A glutamate on an exposed helix is the landmark of this site on pyrrolidone-carboxylate peptidase from Halomicronema hongdechloris, sitting just ahead of a strip of leucine, alanine and isoleucine side chains. The binder is a 63-residue, three-helix minibinder. All the structures and outcomes here are model predictions, and none comes from an experiment.

Target sequence: MGYLANATDSHGLPAMSFPILITSFAPWQAHQLSNSSDDLLMYLHRQRGLPANVTMLRHLPVNYELAPAIVMAKLLELCPRLILCCGMAESRPCLSLEQTGRWQQTVLYTSLDLTRLVRDTRVTQISDHAGNYVCNYLYFRLLDFIQRQRWPTLALFIHVPVLTSANRAILAADFALILRRLTLWAIQAMSGEDTPYPAKSSPAVLPLATGTAPVPANVSAKSNP

Starting binder: MTPETRREHAKSRKHIPTMSARDKRATLALFRYLLENYGDQMSPESRDNTEFLVSAFEEDLAA

Predicted complex (target, then binder):
């Protein structure tokens, strides 16, 4: 199964032969008519701002057991080279690129150089903490699987602020730029030449079992925020 | 089964009926795919949870 580039698409990227998976969450509170992570994806889609090789997995349930299971199953079915998980952050003003997923005493880091990804963006920042709920747990589970299984997928979680008429286009432009950078990074990683490979994960992250995180005291055997 | 697992399973059972029939069927198909193709590589706890979810979706769709 090869990821050979064919030709440059209309977005100035090599025509992609590898899948990209982008996910969004459904709304989960009564006051929410939609989820900004999904709204941003739909805005980009309507503006033809997403490459043709993007598969969208929309409306993930905000649920500790279901969200990771759905994403994991789709990851294994599609075998994407790149996955961007997107969630809503009502309290943040910018796109947030999440450096870590955290569960109990374990912190897992993205393999991506986020400083390079945010360079020259207008409304994007790096975040050290994806929160205390389903978004963070999904990111932890994803990073844990990829690192333990040496899965050839680059992963990033992006928190999306509430969209307004004033910020939507700027956020979309930053998101599109980040996606282009990640696509080029994925192509370089597929080549294998001169690509640094981390020798191994830290022993402190020899992670808890794939699928179900141990609960330390008071929550499901699967996981809790 | 621990009380924590029972509590999380109850949350999942509460959520499943709120899903569209299309999403329920697609999600069930994905879980069956995971068990069929990767079940042997899953931890016992992860496999048990995925089997619970399959059963919960099947029960909901049968109703």
């Amino acid at each position: 199964m090869g990821y050979l580039a064919n030709a440059t698409d209309s977005h100035g990227l090599p025509a992609m032969s590898f899948p990209i998976l982008i996910t969004s969450f459904a709304p989960w509170q009564a006051h929410q008519l939609s989820n900004s992570s999904d709204d941003l994806l739909m805005y980009l889609h309507r503006q033809r701002g997403l490459p043709a090789n993007v598969t969208m997995l929309r409306h993930l349930p905000v649920n500790y057991e279901l969200a990771p299971a759905i994403v994991m199953a789709k990851l294994l079915e599609l075998c994407p080279r790149l996955i961007l998980c997107c969630g809503m952050a009502e309290s943040r003003p910018c796109l947030s690129l999440e450096q870590t997923g955290r569960w109990q005493q374990t912190v897992l880091y993205t393999s991506l150089d986020l400083t390079r990804l945010v360079r020259d963006t207008r409304v994007t920042q790096i975040s050290d903490h994806a929160g205390n709920y389903v978004c963070n747990y999904l990111y932890f589970r994803l990073l844990d699987f990829i690192q333990r299984q040496r899965w050839p997928t680059l992963a990033l979680f992006i928190h999306v602020p509430v969209l307004t008429s004033a910020n939507r286009a700027i956020l979309a432009a930053d998101f599109a730029l980040i996606l282009r950078r990640l696509t080029l990074w994925a192509i370089q990683a597929m080549s294998g030449e001169d690509t640094p490979y981390p020798a191994k994960s830290s022993p402190a992250v020899l992670p808890l079992a794939t699928g179900t995180a141990p609960v330390p005291a008071n929550v499901s055997a699967k996981s809790n925020p | 089964m621990t009380p924590e697992t029972r509590r999380e399973h109850a949350k999942s059972r509460k959520h499943i009926p709120t899903m569209s029939a299309r999403d329920k069927r697609a999600t069930l198909a994905l879980f069956r795919y995971l068990l069929e193709n990767y079940g042997d590589q899953m931890s016992p706890e992860s496999r048990d949870n995925t089997e619970f979810l399959v059963s919960a979706f099947e029960e909901d769709l049968a109703a």

That glutamate is the target's E65. At the start, binder helix 1 hydrogen-bonds to it through H9 and S12 and rests E8 against it. Helix 2 runs along the target's A69 to E77, while L53 and F57 of helix 3 cover the target's L66.

The first design swaps in T5E+Y38H, which is predicted to make a much stronger binder. Position 5, in helix 1, has no lasting target contact either way. In helix 2, Y38 lies against the target's L76, whereas the smaller histidine only grazes it. The pose shifts, bringing binder S12, L30 and F31 against the target's L66, E77 and A73 respectively, while E8 eases off E65 and F31 leaves L66. Better seating may explain the gain, but neither edit can be credited alone. Both carry forward.

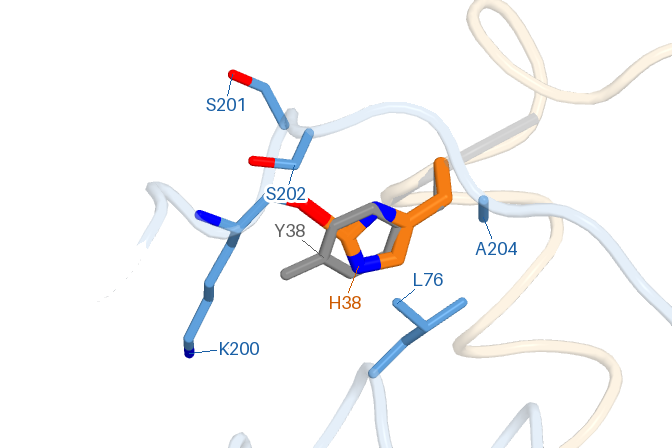
Y38H near the target's L76, with the old side chain gray, the new one orange and target residues blue. Only one of the repeated predictions is pictured each time, with dashes for its possible hydrogen bonds; only those that persist from model to model count as bonds in the text.

Compared with the best design so far, the binder carrying E8Q shows a large loss of predicted affinity. In helix 1, E8 brushes the target's Y64 and E65; glutamine brushes V62 and N63 instead, in a different pose. Such light contacts don't explain the loss, though the missing charge may matter.

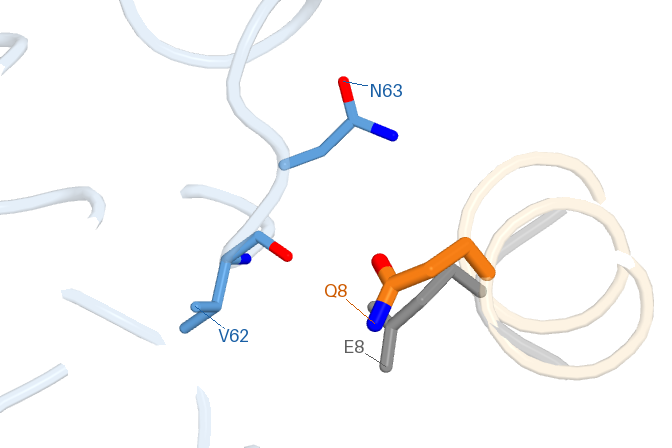
E8Q with the target's V62 and N63.

The E8K+S12N variant loses a lot of predicted affinity. Binder S12 had been hydrogen-bonding to the target's E65 and touching L66, and the variant has no reliable pose. Asparagine may be too long for serine's slot, but the charge reversal at position 8 could equally be responsible.

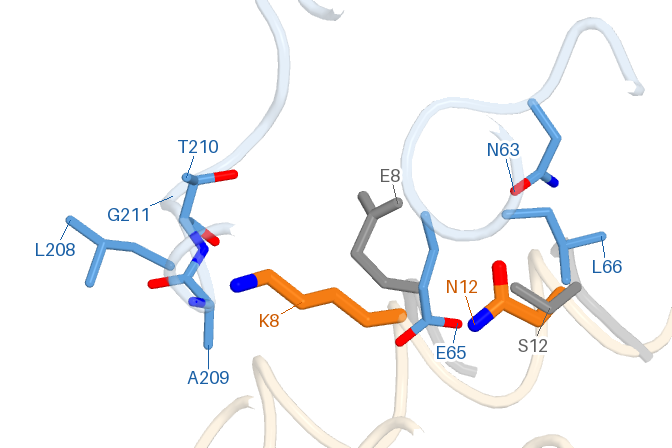
E8K+S12N overlaid on the earlier pose, near the target's N63, E65 and L66.

Swapping in E4R is expected to weaken binding sharply. E4, early in helix 1, makes no persistent contact, while arginine meets the target's V215 in a different pose. Reversing the charge may disturb the helix or favor another placement.

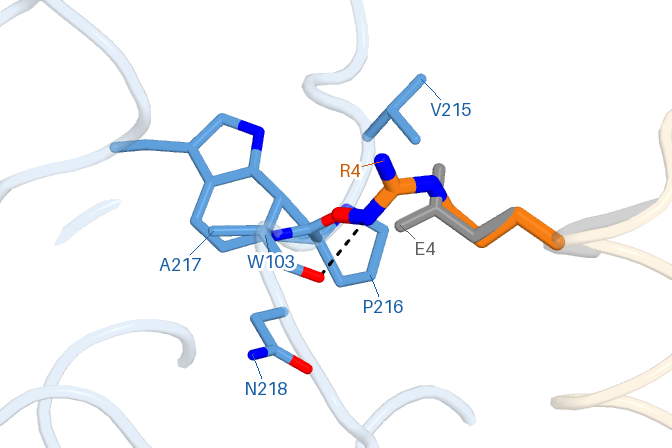
E4R with the target's W103, V215 and P216.

Against the best design so far, H38F shows a steep drop in computed affinity. Phenylalanine restores close packing on the target's L76. The pose shifts, though, and while new contacts form around the target's N63 and E65, binder S12 loses L66, H15 loses N63 and L30 loses K74. I infer that a larger, greasier ring here seats the rest of the binder less well.

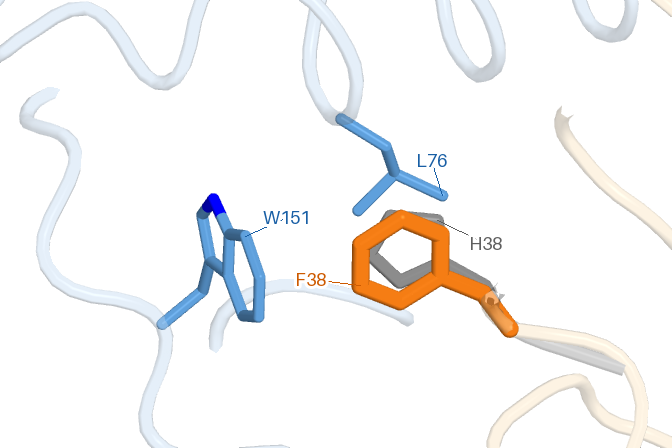
H38F with the target's L76 and W151.

The E8D+D23G variant gives up much of its predicted affinity. It shortens the acid at position 8 and removes the hydrogen bond from D23, in helix 2, to the target's H59. Glycine also tends to destabilize helices. No dependable pose emerges, so the cause stays open.

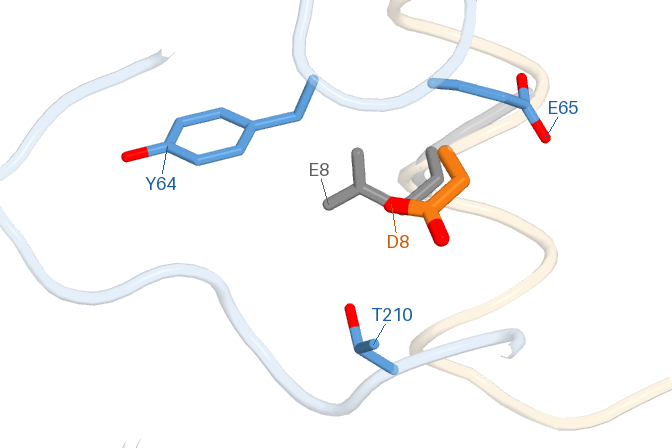
E8D overlaid on the earlier pose, near the target's Y64 and E65.

Putting in N49K leaves a far weaker binder in the model. N49, in helix 3, only skims the target's L206. Lysine reaches the target's E65, but packs there without a salt bridge. As the pose shifts, binder S12 trades L66 for a hydrogen bond to N63, H15 loses N63 and F31 loses A73. Placing opposite charges close together evidently isn't enough.

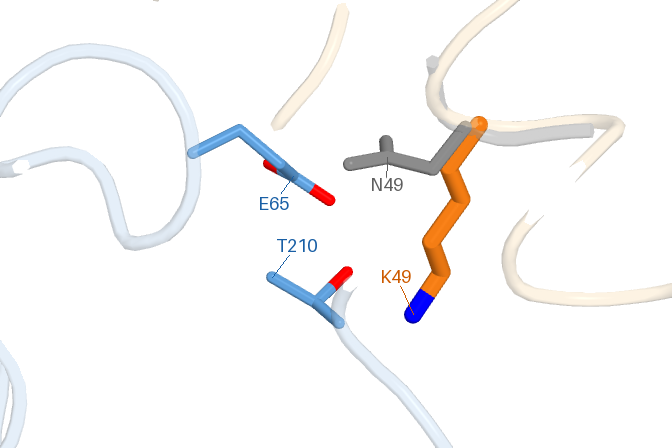
N49K with the target's E65 and T210.

Relative to the best design so far, E5D+F31Y+S46A+F52L shows a large predicted loss. Binder E5 has no stable contact, and S46 and F52 in helix 3 touch the target only lightly. F31 sits on the target's A69, I70 and A73, where a tyrosine hydroxyl could be costly to bury. That is a guess, given four edits and no trustworthy pose.

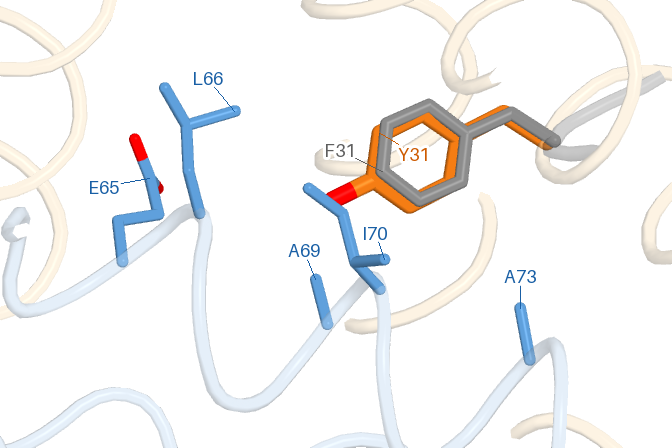
F31Y overlaid on the earlier pose, near the target's A69, I70 and A73.

The M42L variant gains predicted affinity. In the loop after helix 2, methionine grazes the target's A204, while leucine grazes M72 on the main target helix. In the shifted pose, binder E8 packs on E65, S12 exchanges L66 for a hydrogen bond to N63, F31 moves from A73 to L66, and H15 loses N63. Similar rearrangements accompany N49K, so they alone don't explain the gain; the less flexible leucine may steady the loop. M42L is kept.

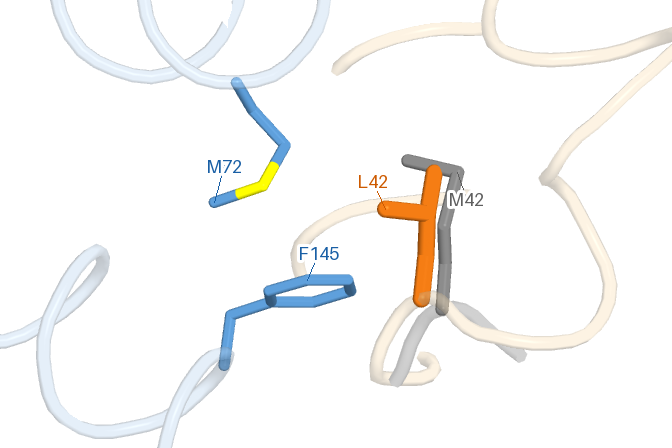
M42L with the target's M72 and F145.

Swapping in R7Q+L34I+E45Q+L53M should leave a much weaker binder, by prediction. Binder R7 has no regular contact and E45 just brushes the target's R141, but L34 covers the target's M72 and A73, and L53 covers E65 and L66. Reshaping both leucines may spoil the fit, although no pose is firm enough to check.

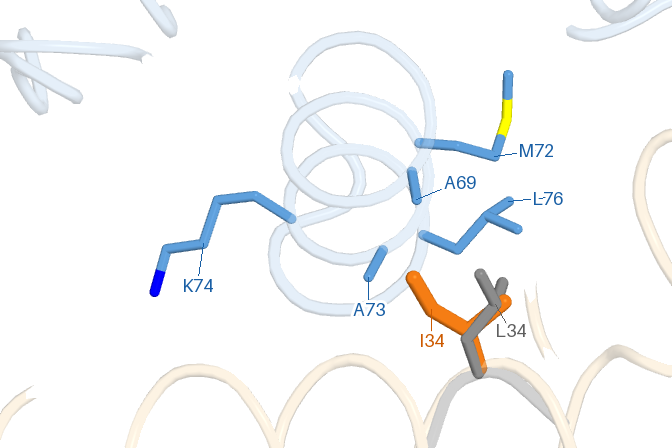
L34I overlaid on the earlier pose, near the target's M72 and A73.

Next to the best design so far, R7Y+H9L+P44D+N49V shows a heavy loss of modelled affinity. Binder R7 and P44 make no sustained contact. H9, however, hydrogen-bonds to the target's E65, and N49 now bonds to that residue's backbone. Leucine and valine side chains can do neither, a plausible reason why no convincing pose forms.

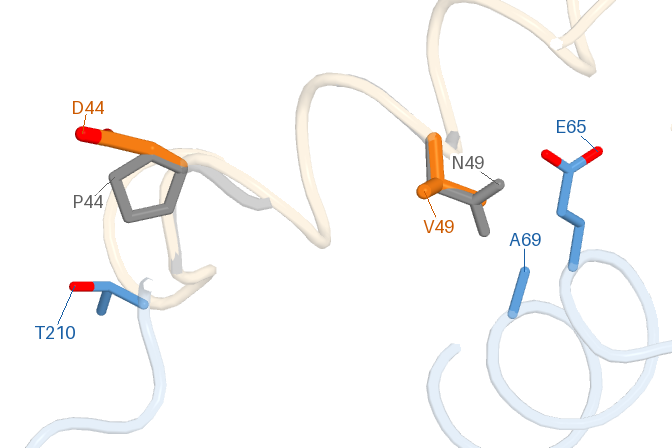
N49V+P44D overlaid on the earlier pose, with the target's E65 and A69.

The L30W+Q41T variant loses substantial predicted affinity. In helix 2, L30 lies across the target's A73 and E77, but tryptophan hardly reaches A73 in the shifted pose, perhaps being too bulky to settle there. Threonine keeps Q41's packing on the target's Q149 but drops its backbone hydrogen bond. Either change could contribute.

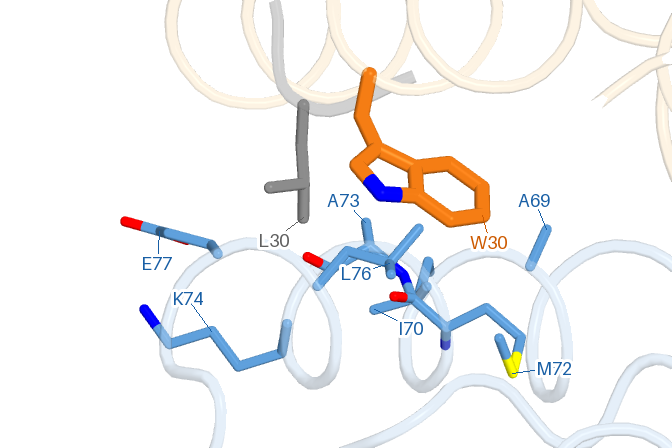
L30W with the target's A73, K74 and E77.

Introducing E8Q, now alongside L42, is predicted to weaken binding greatly. Both side chains pack on the target's Y64 and E65, so apart from a shift in pose the contacts offer no explanation. Two losses from the same isolated edit suggest that the charge matters, possibly within the binder's own helix.

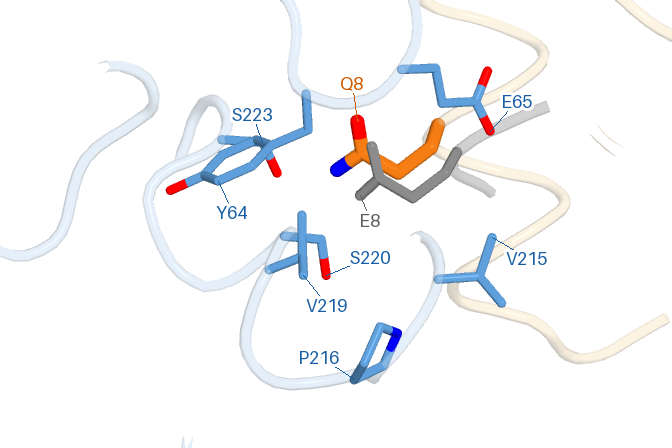
E8Q with the target's Y64 and E65.

Compared with the best design so far, H15V+F31L+L34A+S46D shows a gain in predicted affinity. Three side chains shrink: in helix 1, V15 keeps the target's L66 but releases P61, and in helix 2, L31 keeps only A69 and A34 only A73. In helix 3, S46 merely brushes the target's R141, whereas aspartate forms a salt bridge with it and packs on M72. The pose shifts so that binder M19 takes over P61, Q41 meets L76, and H38 hydrogen-bonds to the L76 backbone. Less bulk may let the helices nestle in while the new charge pair holds them, but no edit is isolated. All four carry forward.

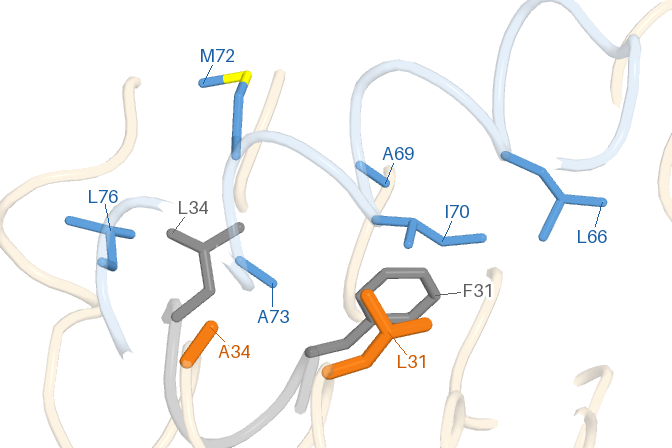
F31L+L34A with the target's A69, M72 and A73.

The I16P+D23E+L30A+F52S variant suffers a large loss of predicted affinity. Binder positions 16, 23 and 52 give up light contacts with the target's L66, H59 and E65, and A30 keeps A73 but cannot reach K74 or E77. Proline may also distort helix 1, which would fit the shifted pose: binder E8 and H9 lose their hold on E65, and S12 loses its bond to N63.

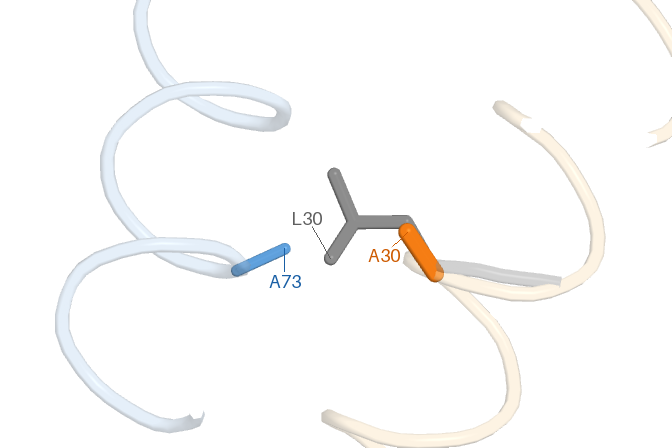
L30A with the target's A73.

The best design overall is therefore T5E+H15V+F31L+L34A+Y38H+M42L+S46D. It has a confidently modelled interface and is predicted to bind far better than the start.

Final binder: MTPEERREHAKSRKVIPTMSARDKRATLALLRYALENHGDQLSPEDRDNTEFLVSAFEEDLAA

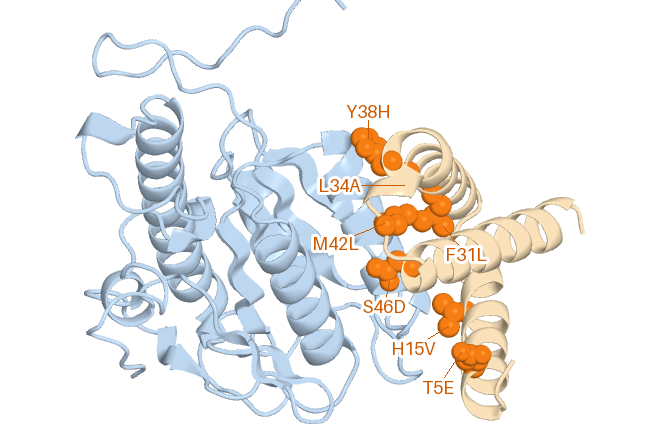
The final complex, with the target pale blue, the binder pale orange and side chains that differ from the start as orange spheres.

For this target, the predictions favor polar partners around E65: binder H9 and S12 for its side chain and N49 for its backbone, with S12 also bonding to the target's N63 and a glutamate retained at binder position 8. They favor nonpolar cover for the target's L66 from V15, L53 and F57, and for P61 from M19. Along the target's A69 to E77, modest side chains fit in the best design, namely T27, L30, L31 and A34, with Y33 resting on E77. At the far end, the favored combination has H38, Q41 and L42 around the target's L76, and D46 paired with its R141.

The single edits the predictions disfavor are glutamine at binder position 8, arginine at 4, phenylalanine at 38 and lysine at 49. With less certainty, since these come in groups, they also argue against replacing E65's hydrogen-bond partners with greasy residues, making L30 much larger or smaller, and putting proline or glycine into the contacting helices.